The binder covered a surface of a NusG family transcription termination/antitermination protein where strands rich in arginine and lysine lie alongside exposed loops and nonpolar side chains.

Target sequence: MIYVIYVQSGREHDVVATLRDKNINAYAPAHDLLERKGGVWRMVRRMIFPTYVFVNSEGITDELYYTVKNTVGVLRFLGRPPTPLPMSEEVRLRWILDVENLTVSRGYINSGKVTITEGLLKGREHCIVKYSKRRKRCTLYCEINGRRHYFDVAAELEKI

Starting sequence of the helical, 64-residue minibinder: DDEDDDLEDEERRLRMHARNFIEMLSEEMGLSKAEAKRKIRILLRQADDPTFQKFYRIGLRLLQ

Computed backbone of the complex, before any changes:
Amino acid sequence: MIYVIYVQSGREHDVVATLRDKNINAYAPAHDLLERKGGVWRMVRRMIFPTYVFVNSEGITDELYYTVKNTVGVLRFLGRPPTPLPMSEEVRLRWILDVENLTVSRGYINSGKVTITEGLLKGREHCIVKYSKRRKRCTLYCEINGRRHYFDVAAELEKI
Amino acid sequence: DDEDDDLEDEERRLRMHARNFIEMLSEEMGLSKAEAKRKIRILLRQADDPTFQKFYRIGLRLLQ
Repeated sequence: MIYVIYVQSGREHDVVATLRDKNINAYAPAHDLLERKGGVWRMVRRMIFPTYVFVNSEGITDELYYTVKNTVGVLRFLGRPPTPLPMSEEVRLRWILDVENLTVSRGYINSGKVTITEGLLKGREHCIVKYSKRRKRCTLYCEINGRRHYFDVAAELEKI
Repeated sequence: DDEDDDLEDEERRLRMHARNFIEMLSEEMGLSKAEAKRKIRILLRQADDPTFQKFYRIGLRLLQ
């Protein structure tokens, strides 16, 4: 089951590191994005879901609950009591959590049709709602607590 | 060229995350609008990176 922890923006990685040191399966997935500054493309890594940390657990014991609550940067669990995401949301989110970092995909674009030949988006072209050639980004989405979350994945697509 | 659409999309995503954060403050933590503003102002003062500061400033704008 996947539980959500709300954290202070900017403390996602620190919270995950602290929880993992205590043998809690915690995740703050990131993506590598391309940015152009001064005519030069650079890779930057950013949190996909600012303020969210995810915990994979079969349940939330009192020990787990207070360990999380007492971690610096943690605000609270989603739900009263902590409530796991529904299975439909977990399924779409899990592949993002399993990779932890969405690296650059590569492929082709032909008359608006995207084909991914290399990278994590291969076989997930149907999940792409938009491609920005200028920014070299594919846009996808998932649902978290009934709310749609759009996120980008860097993609270098050759026009053919 | 879709440069304006790309900038608008980026701003829209950050605003979405800030709105979800505000709704968490209200729905999950039970904070009033005034309490939420106070908490975000504290978090903004503690933030030491312009990216996180922008997140919280958007949150304050949404609470107006």

Every structure and binding outcome described here was computed, not measured.

## Mutant 1: Arg13→Tyr

Binder Arg13, in helix 2, made a salt bridge with target Asp152, hydrogen-bonded to Thr139 and lay against Tyr150, but sat near the like-charged Arg135. Tyrosine was predicted to raise affinity and was carried forward. The binder shifted, and the ring met target Arg46 and Pro50 while hydrogen-bonding to the Met47 backbone. This fit, with less repulsion at position 13, probably outweighed the lost salt bridge.

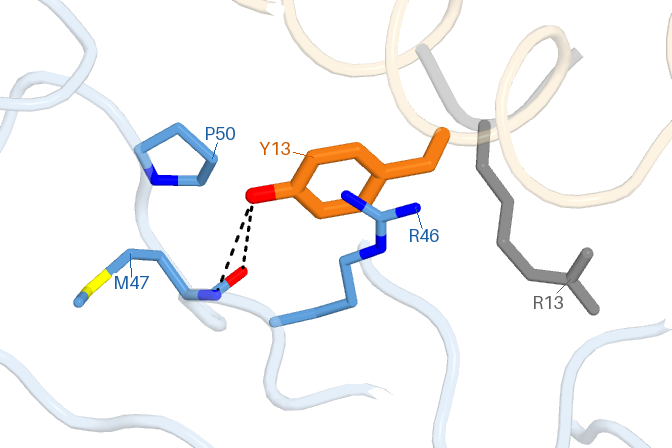
Arg13→Tyr near target Arg46, Met47 and Pro50, with the old binder overlaid on the new pose (old side chain gray, new orange, target residues blue). Here and below, any dashes link polar atoms that lie close in one sampled model; a bond that most other predictions lack is treated as absent in the text.

## Mutant 2: Arg12→Ile

In the shifted pose, neighboring binder Arg12 bonded to target Thr139 and Asp152, leaned on Arg135 and lay near Lys130. The prediction placed isoleucine about level with the running best, so arginine stayed. Only the contact with target Arg135 remained; relief from repulsion may have offset the lost bonds.

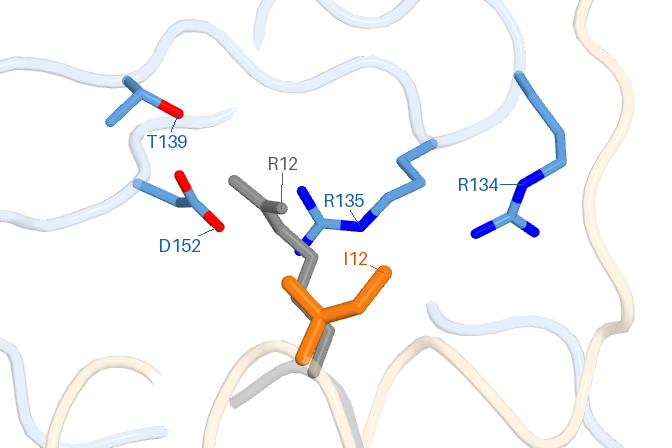
Arg12→Ile beside target Arg134, Arg135, Thr139 and Asp152.

## Mutant 3: Phe52→Ser

Binder Phe52, in helix 4, rested on target loop residues Ser9 and Gly10. Serine seemed to help modelled binding and was kept. The pose shifted as it hydrogen-bonded to both residues' backbones and the Ser9 side chain. A small hydroxyl-bearing residue apparently suited this polar loop better than a bulky ring.

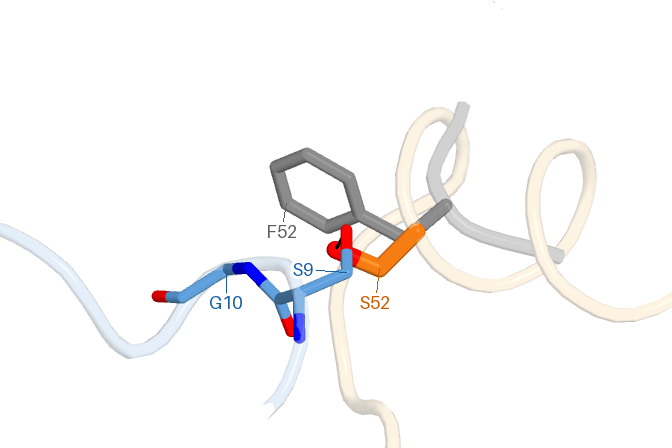
Phe52→Ser at target Ser9 and Gly10.

## Mutant 4: Ser52→Leu

Leucine replaced binder Ser52, the hydrogen-bonding partner of target Ser9 and Gly10. This mutant was predicted to associate far less readily than the running best. Leucine still touched Ser9, but the bonds vanished and the binder moved. Like phenylalanine, it probably put nonpolar bulk where the loop favored a hydroxyl.

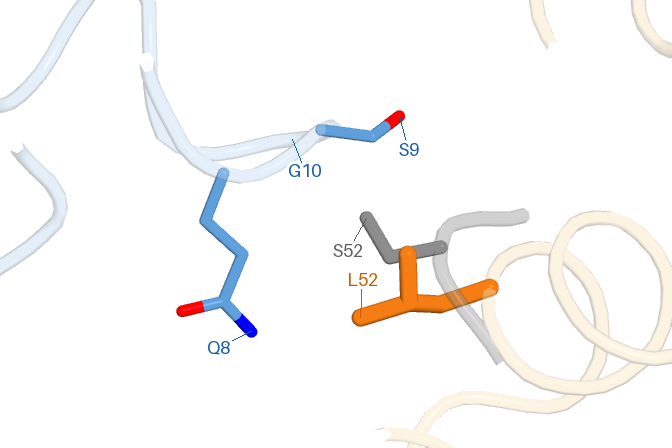
Ser52→Leu beside target Gln8, Ser9 and Gly10.

## Mutant 5: Tyr56→Ser

Binder Tyr56, a turn further along helix 4, lay against target Ser9 and hydrogen-bonded to its backbone. Serine here was expected to lower affinity. It made no lasting target contact, presumably because its hydroxyl could not reach as far as tyrosine's.

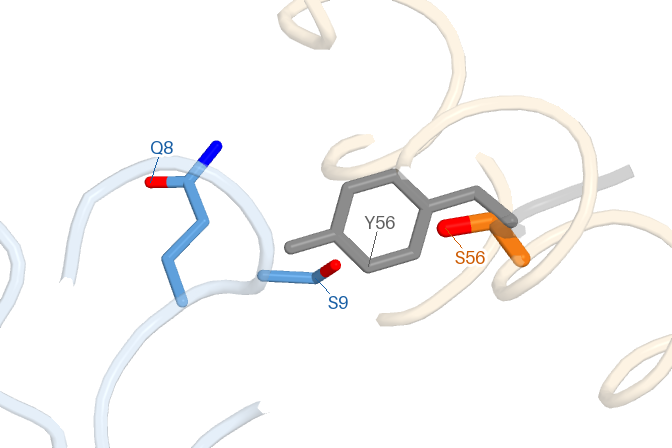
Tyr56→Ser near target Gln8 and Ser9.

## Mutant 6: His17→Asn

Binder His17, in helix 2, sat against target Pro50. The calculation placed asparagine far below the running best. It still touched Pro50, but binder Tyr13 left target Met47 and Pro50 for Asp152. The histidine ring may have supported the local fit in a way the smaller amide could not.

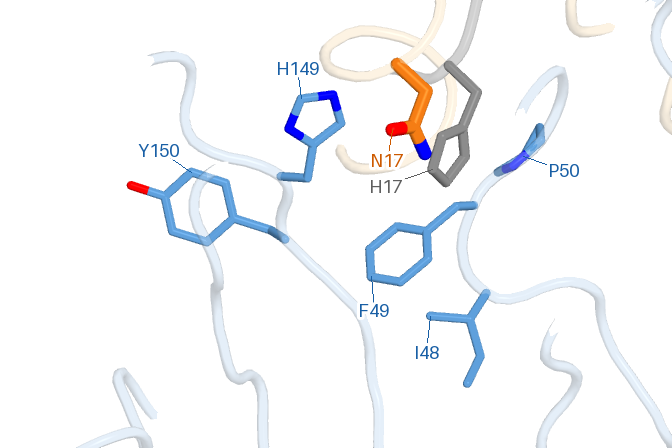
His17→Asn among target Ile48, Phe49, Pro50, His149 and Tyr150.

## Mutant 7: Arg12→Trp

By now, binder Arg12 merely lay near the like-charged target Arg135. Tryptophan seemed to hurt predicted binding. It found no stable partner, and binder Asp2 lost a salbridge to target Arg36. As with isoleucine, removing the charge brought no gain; the larger ring may also have been harder to accommodate.

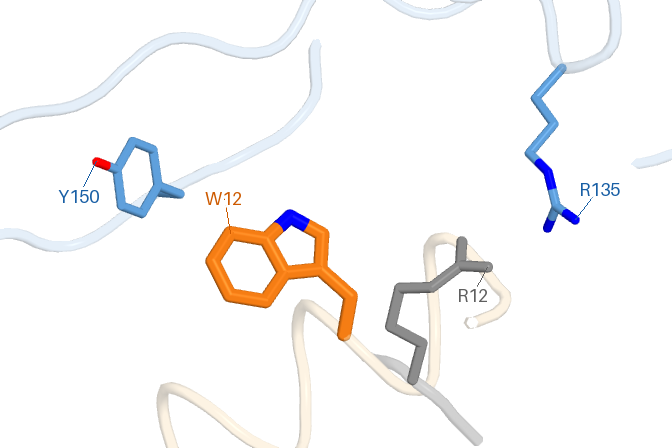
Arg12→Trp near target Arg135 and Tyr150.

## Mutant 8: Met24→Tyr

Binder Met24, in helix 2, pressed against Tyr6 on a target strand. In the model, the tyrosine mutant associated far less readily than the running best. It retained that contact, but binder Phe21 came away from target Thr51. A rigid ring perhaps crowded a space that flexible methionine fitted.

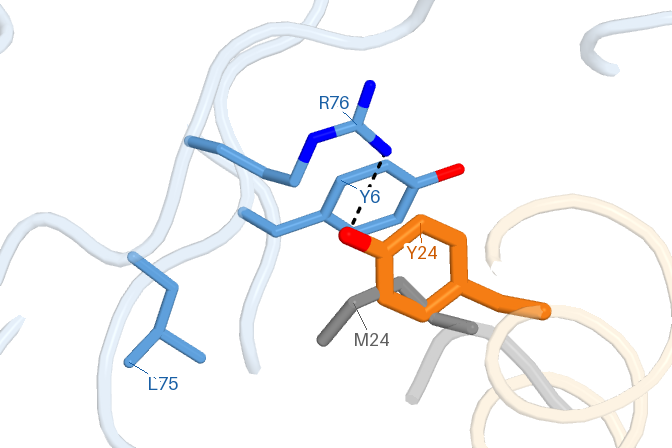
Met24→Tyr beside target Tyr6, Leu75 and Arg76.

## Mutant 9: Thr51→Glu

The binder's own Thr51, in helix 4, had no consistent contact with the target. Glutamate was expected to raise affinity and joined the running best. It formed a salt bridge with target Arg46, suggesting that added length and negative charge had put an idle position to use.

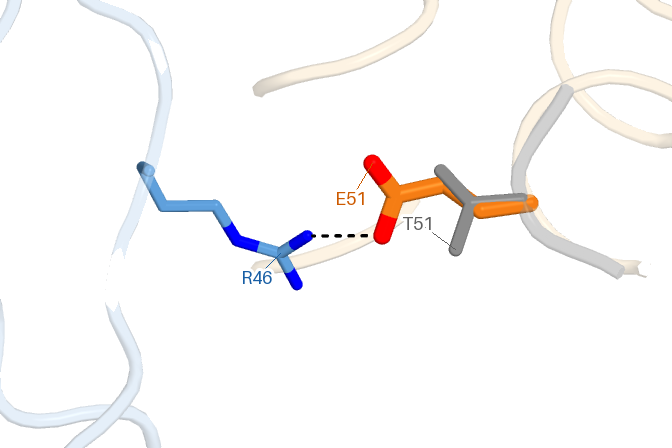
Binder Thr51→Glu with target Arg46.

## Mutant 10: Asp5→Glu

Binder Asp5, in helix 1, only grazed target Arg134. Glutamate ranked below the running best in the prediction. It too just brushed Arg134, while binder Glu27 gained a salt bridge with target Arg147. These contacts did not explain the decline.

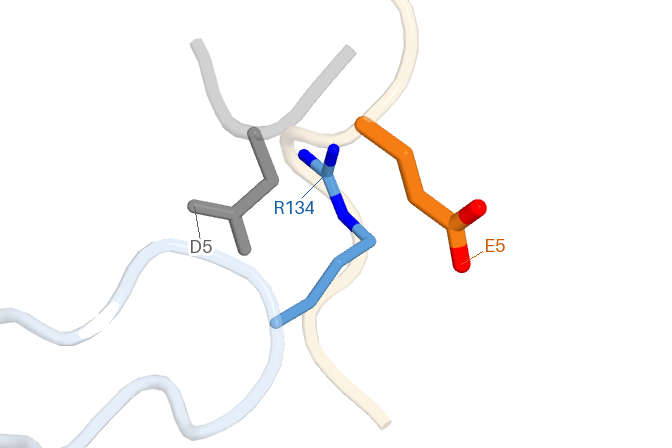
Asp5→Glu near target Arg134, with the old binder overlaid on the new pose.

## Mutant 11: Met24→Leu

Leucine replaced binder Met24, which still lay against target Tyr6. The mutation seemed to hurt computed binding. Leucine kept the contact, but binder Glu28 lost its hydrogen bond to the target Gly79 backbone, despite new contacts elsewhere. Together with the tyrosine result, this suggested a preference for a flexible, unbranched chain.

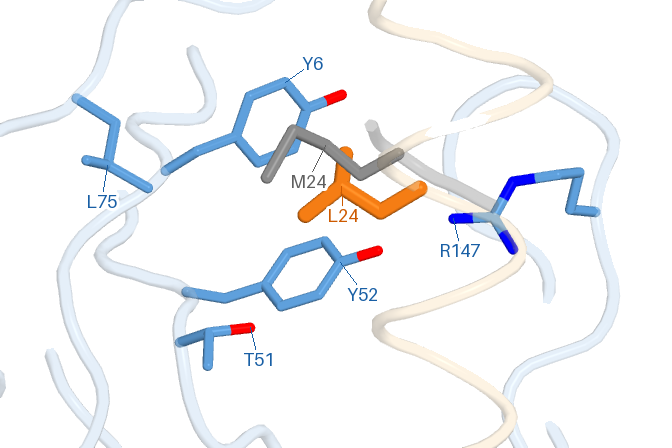
Met24→Leu among target Tyr6, Thr51, Tyr52, Leu75 and Arg147.

## Mutant 12: Met16→Arg

Binder Met16, in helix 2, rested on target Tyr150. The arginine mutant was predicted to associate more readily and became the running best. Arginine preserved that packing and added a salt bridge to target Asp152, probably gaining from a long stem with a charged tip. Elsewhere, binder Asp2 paired with target Lys130, and binder Glu23 lost its salt bridge to target Arg147.

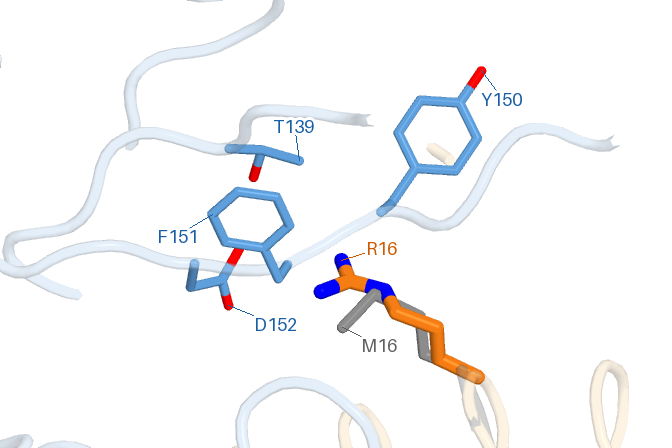
Met16→Arg beside target Thr139, Tyr150, Phe151 and Asp152.

## Mutant 13: His17→Met

Binder His17, still against target Pro50, was changed to methionine. This was expected to lower affinity sharply. Methionine touched target Phe49, Pro50, Tyr52 and His149, but the pose shifted and binder Asp2, Asp5 and Asp9 each lost a contact. Considering asparagine too, histidine's shape seemed to matter more than the extent of packing.

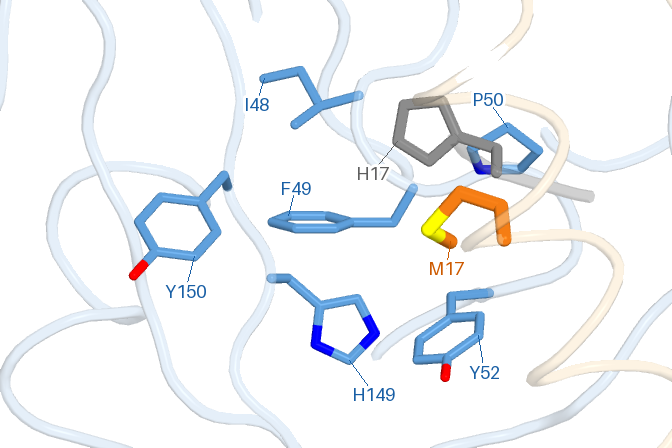
His17→Met among target Ile48, Phe49, Pro50, Tyr52, His149 and Tyr150.

## Mutant 14: Asp9→Glu

Binder Asp9, early in helix 2, touched target Glu35, hydrogen-bonded to the Arg36 backbone and formed a salt bridge with Arg137. Modelling placed glutamate far below the running best. It gave up all of these to pair with target Arg135. The extra methylene likely carried the carboxylate past the site that aspartate fitted.

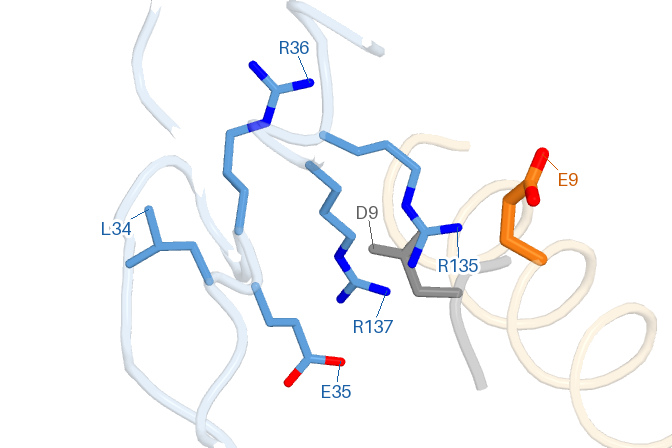
Asp9→Glu near target Leu34, Glu35, Arg36, Arg135 and Arg137.

## Mutant 15: Ser52→Leu

With Glu51 and Arg16 now in the binder, leucine again replaced Ser52, which hydrogen-bonded to the backbone and side chain of target Ser9. It seemed to hurt predicted binding greatly. Leucine scarcely met Ser9 and made neither bond, again pointing to the hydroxyl's importance.

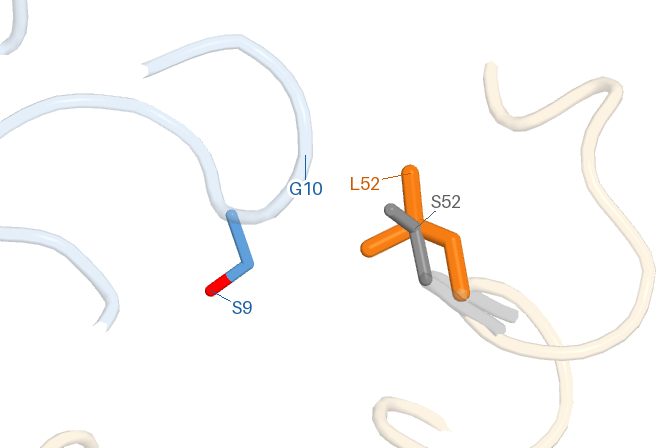
Ser52→Leu at target Ser9 and Gly10.

## Mutant 16: Asp2→Lys

Binder Asp2, in helix 1, formed a salt bridge with target Lys130. The lysine mutant was modelled to associate about as readily as the running best, and aspartate stayed. Lysine held no persistent target contact, suggesting that the salt bridge near the chain's end had contributed little.

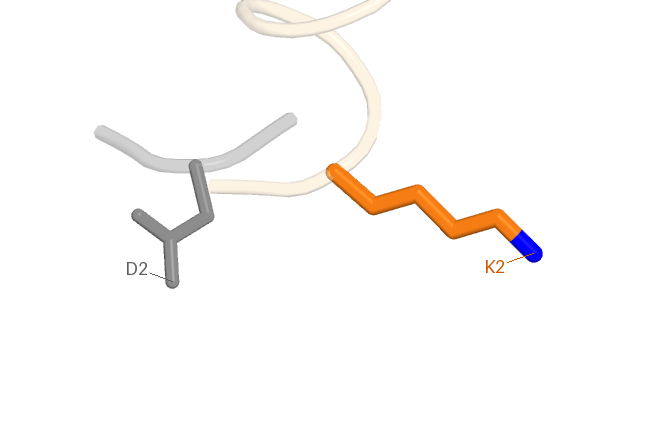
Asp2→Lys, with the old binder overlaid on the new pose and no target residue near enough to draw.

## The overall best

The best design carried Arg13→Tyr/Met16→Arg/Thr51→Glu/Phe52→Ser. Its predicted binding ranked far above that of the start, and its interface was modelled with confidence.

Final sequence: DDEDDDLEDEERYLRRHARNFIEMLSEEMGLSKAEAKRKIRILLRQADDPESQKFYRIGLRLLQ

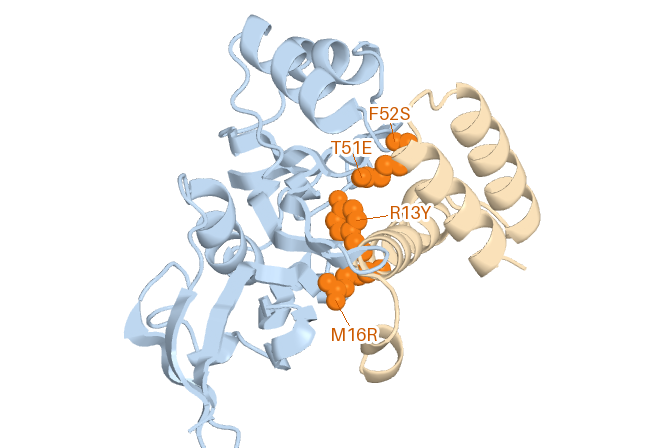
The final complex, with the target pale blue, the binder pale orange and side chains that differ from the start as orange spheres.

The predictions favored an interface carried by binder helices 2 and 4. Helix 2 did best with a short acid at position 9 for target Arg36 and Arg137, tyrosine at 13 and histidine at 17 around target Pro50, arginine at 16 for target Tyr150 and Asp152, and flexible methionine at 24 against target Tyr6. Helix 4 did best with glutamate at 51 facing target Arg46, and with hydroxyls reaching target Ser9 from a small serine at 52 and a long tyrosine at 56.

The binder tolerated lysine at 2 and isoleucine at 12. The predictions disfavored nonpolar bulk at 52, a short side chain at 56, longer acids at 5 and 9, tryptophan at 12, asparagine or methionine at 17, and tyrosine or leucine at 24. Even on this positively charged surface, they favored a matching charge only where the side chain's length and shape also suited the site.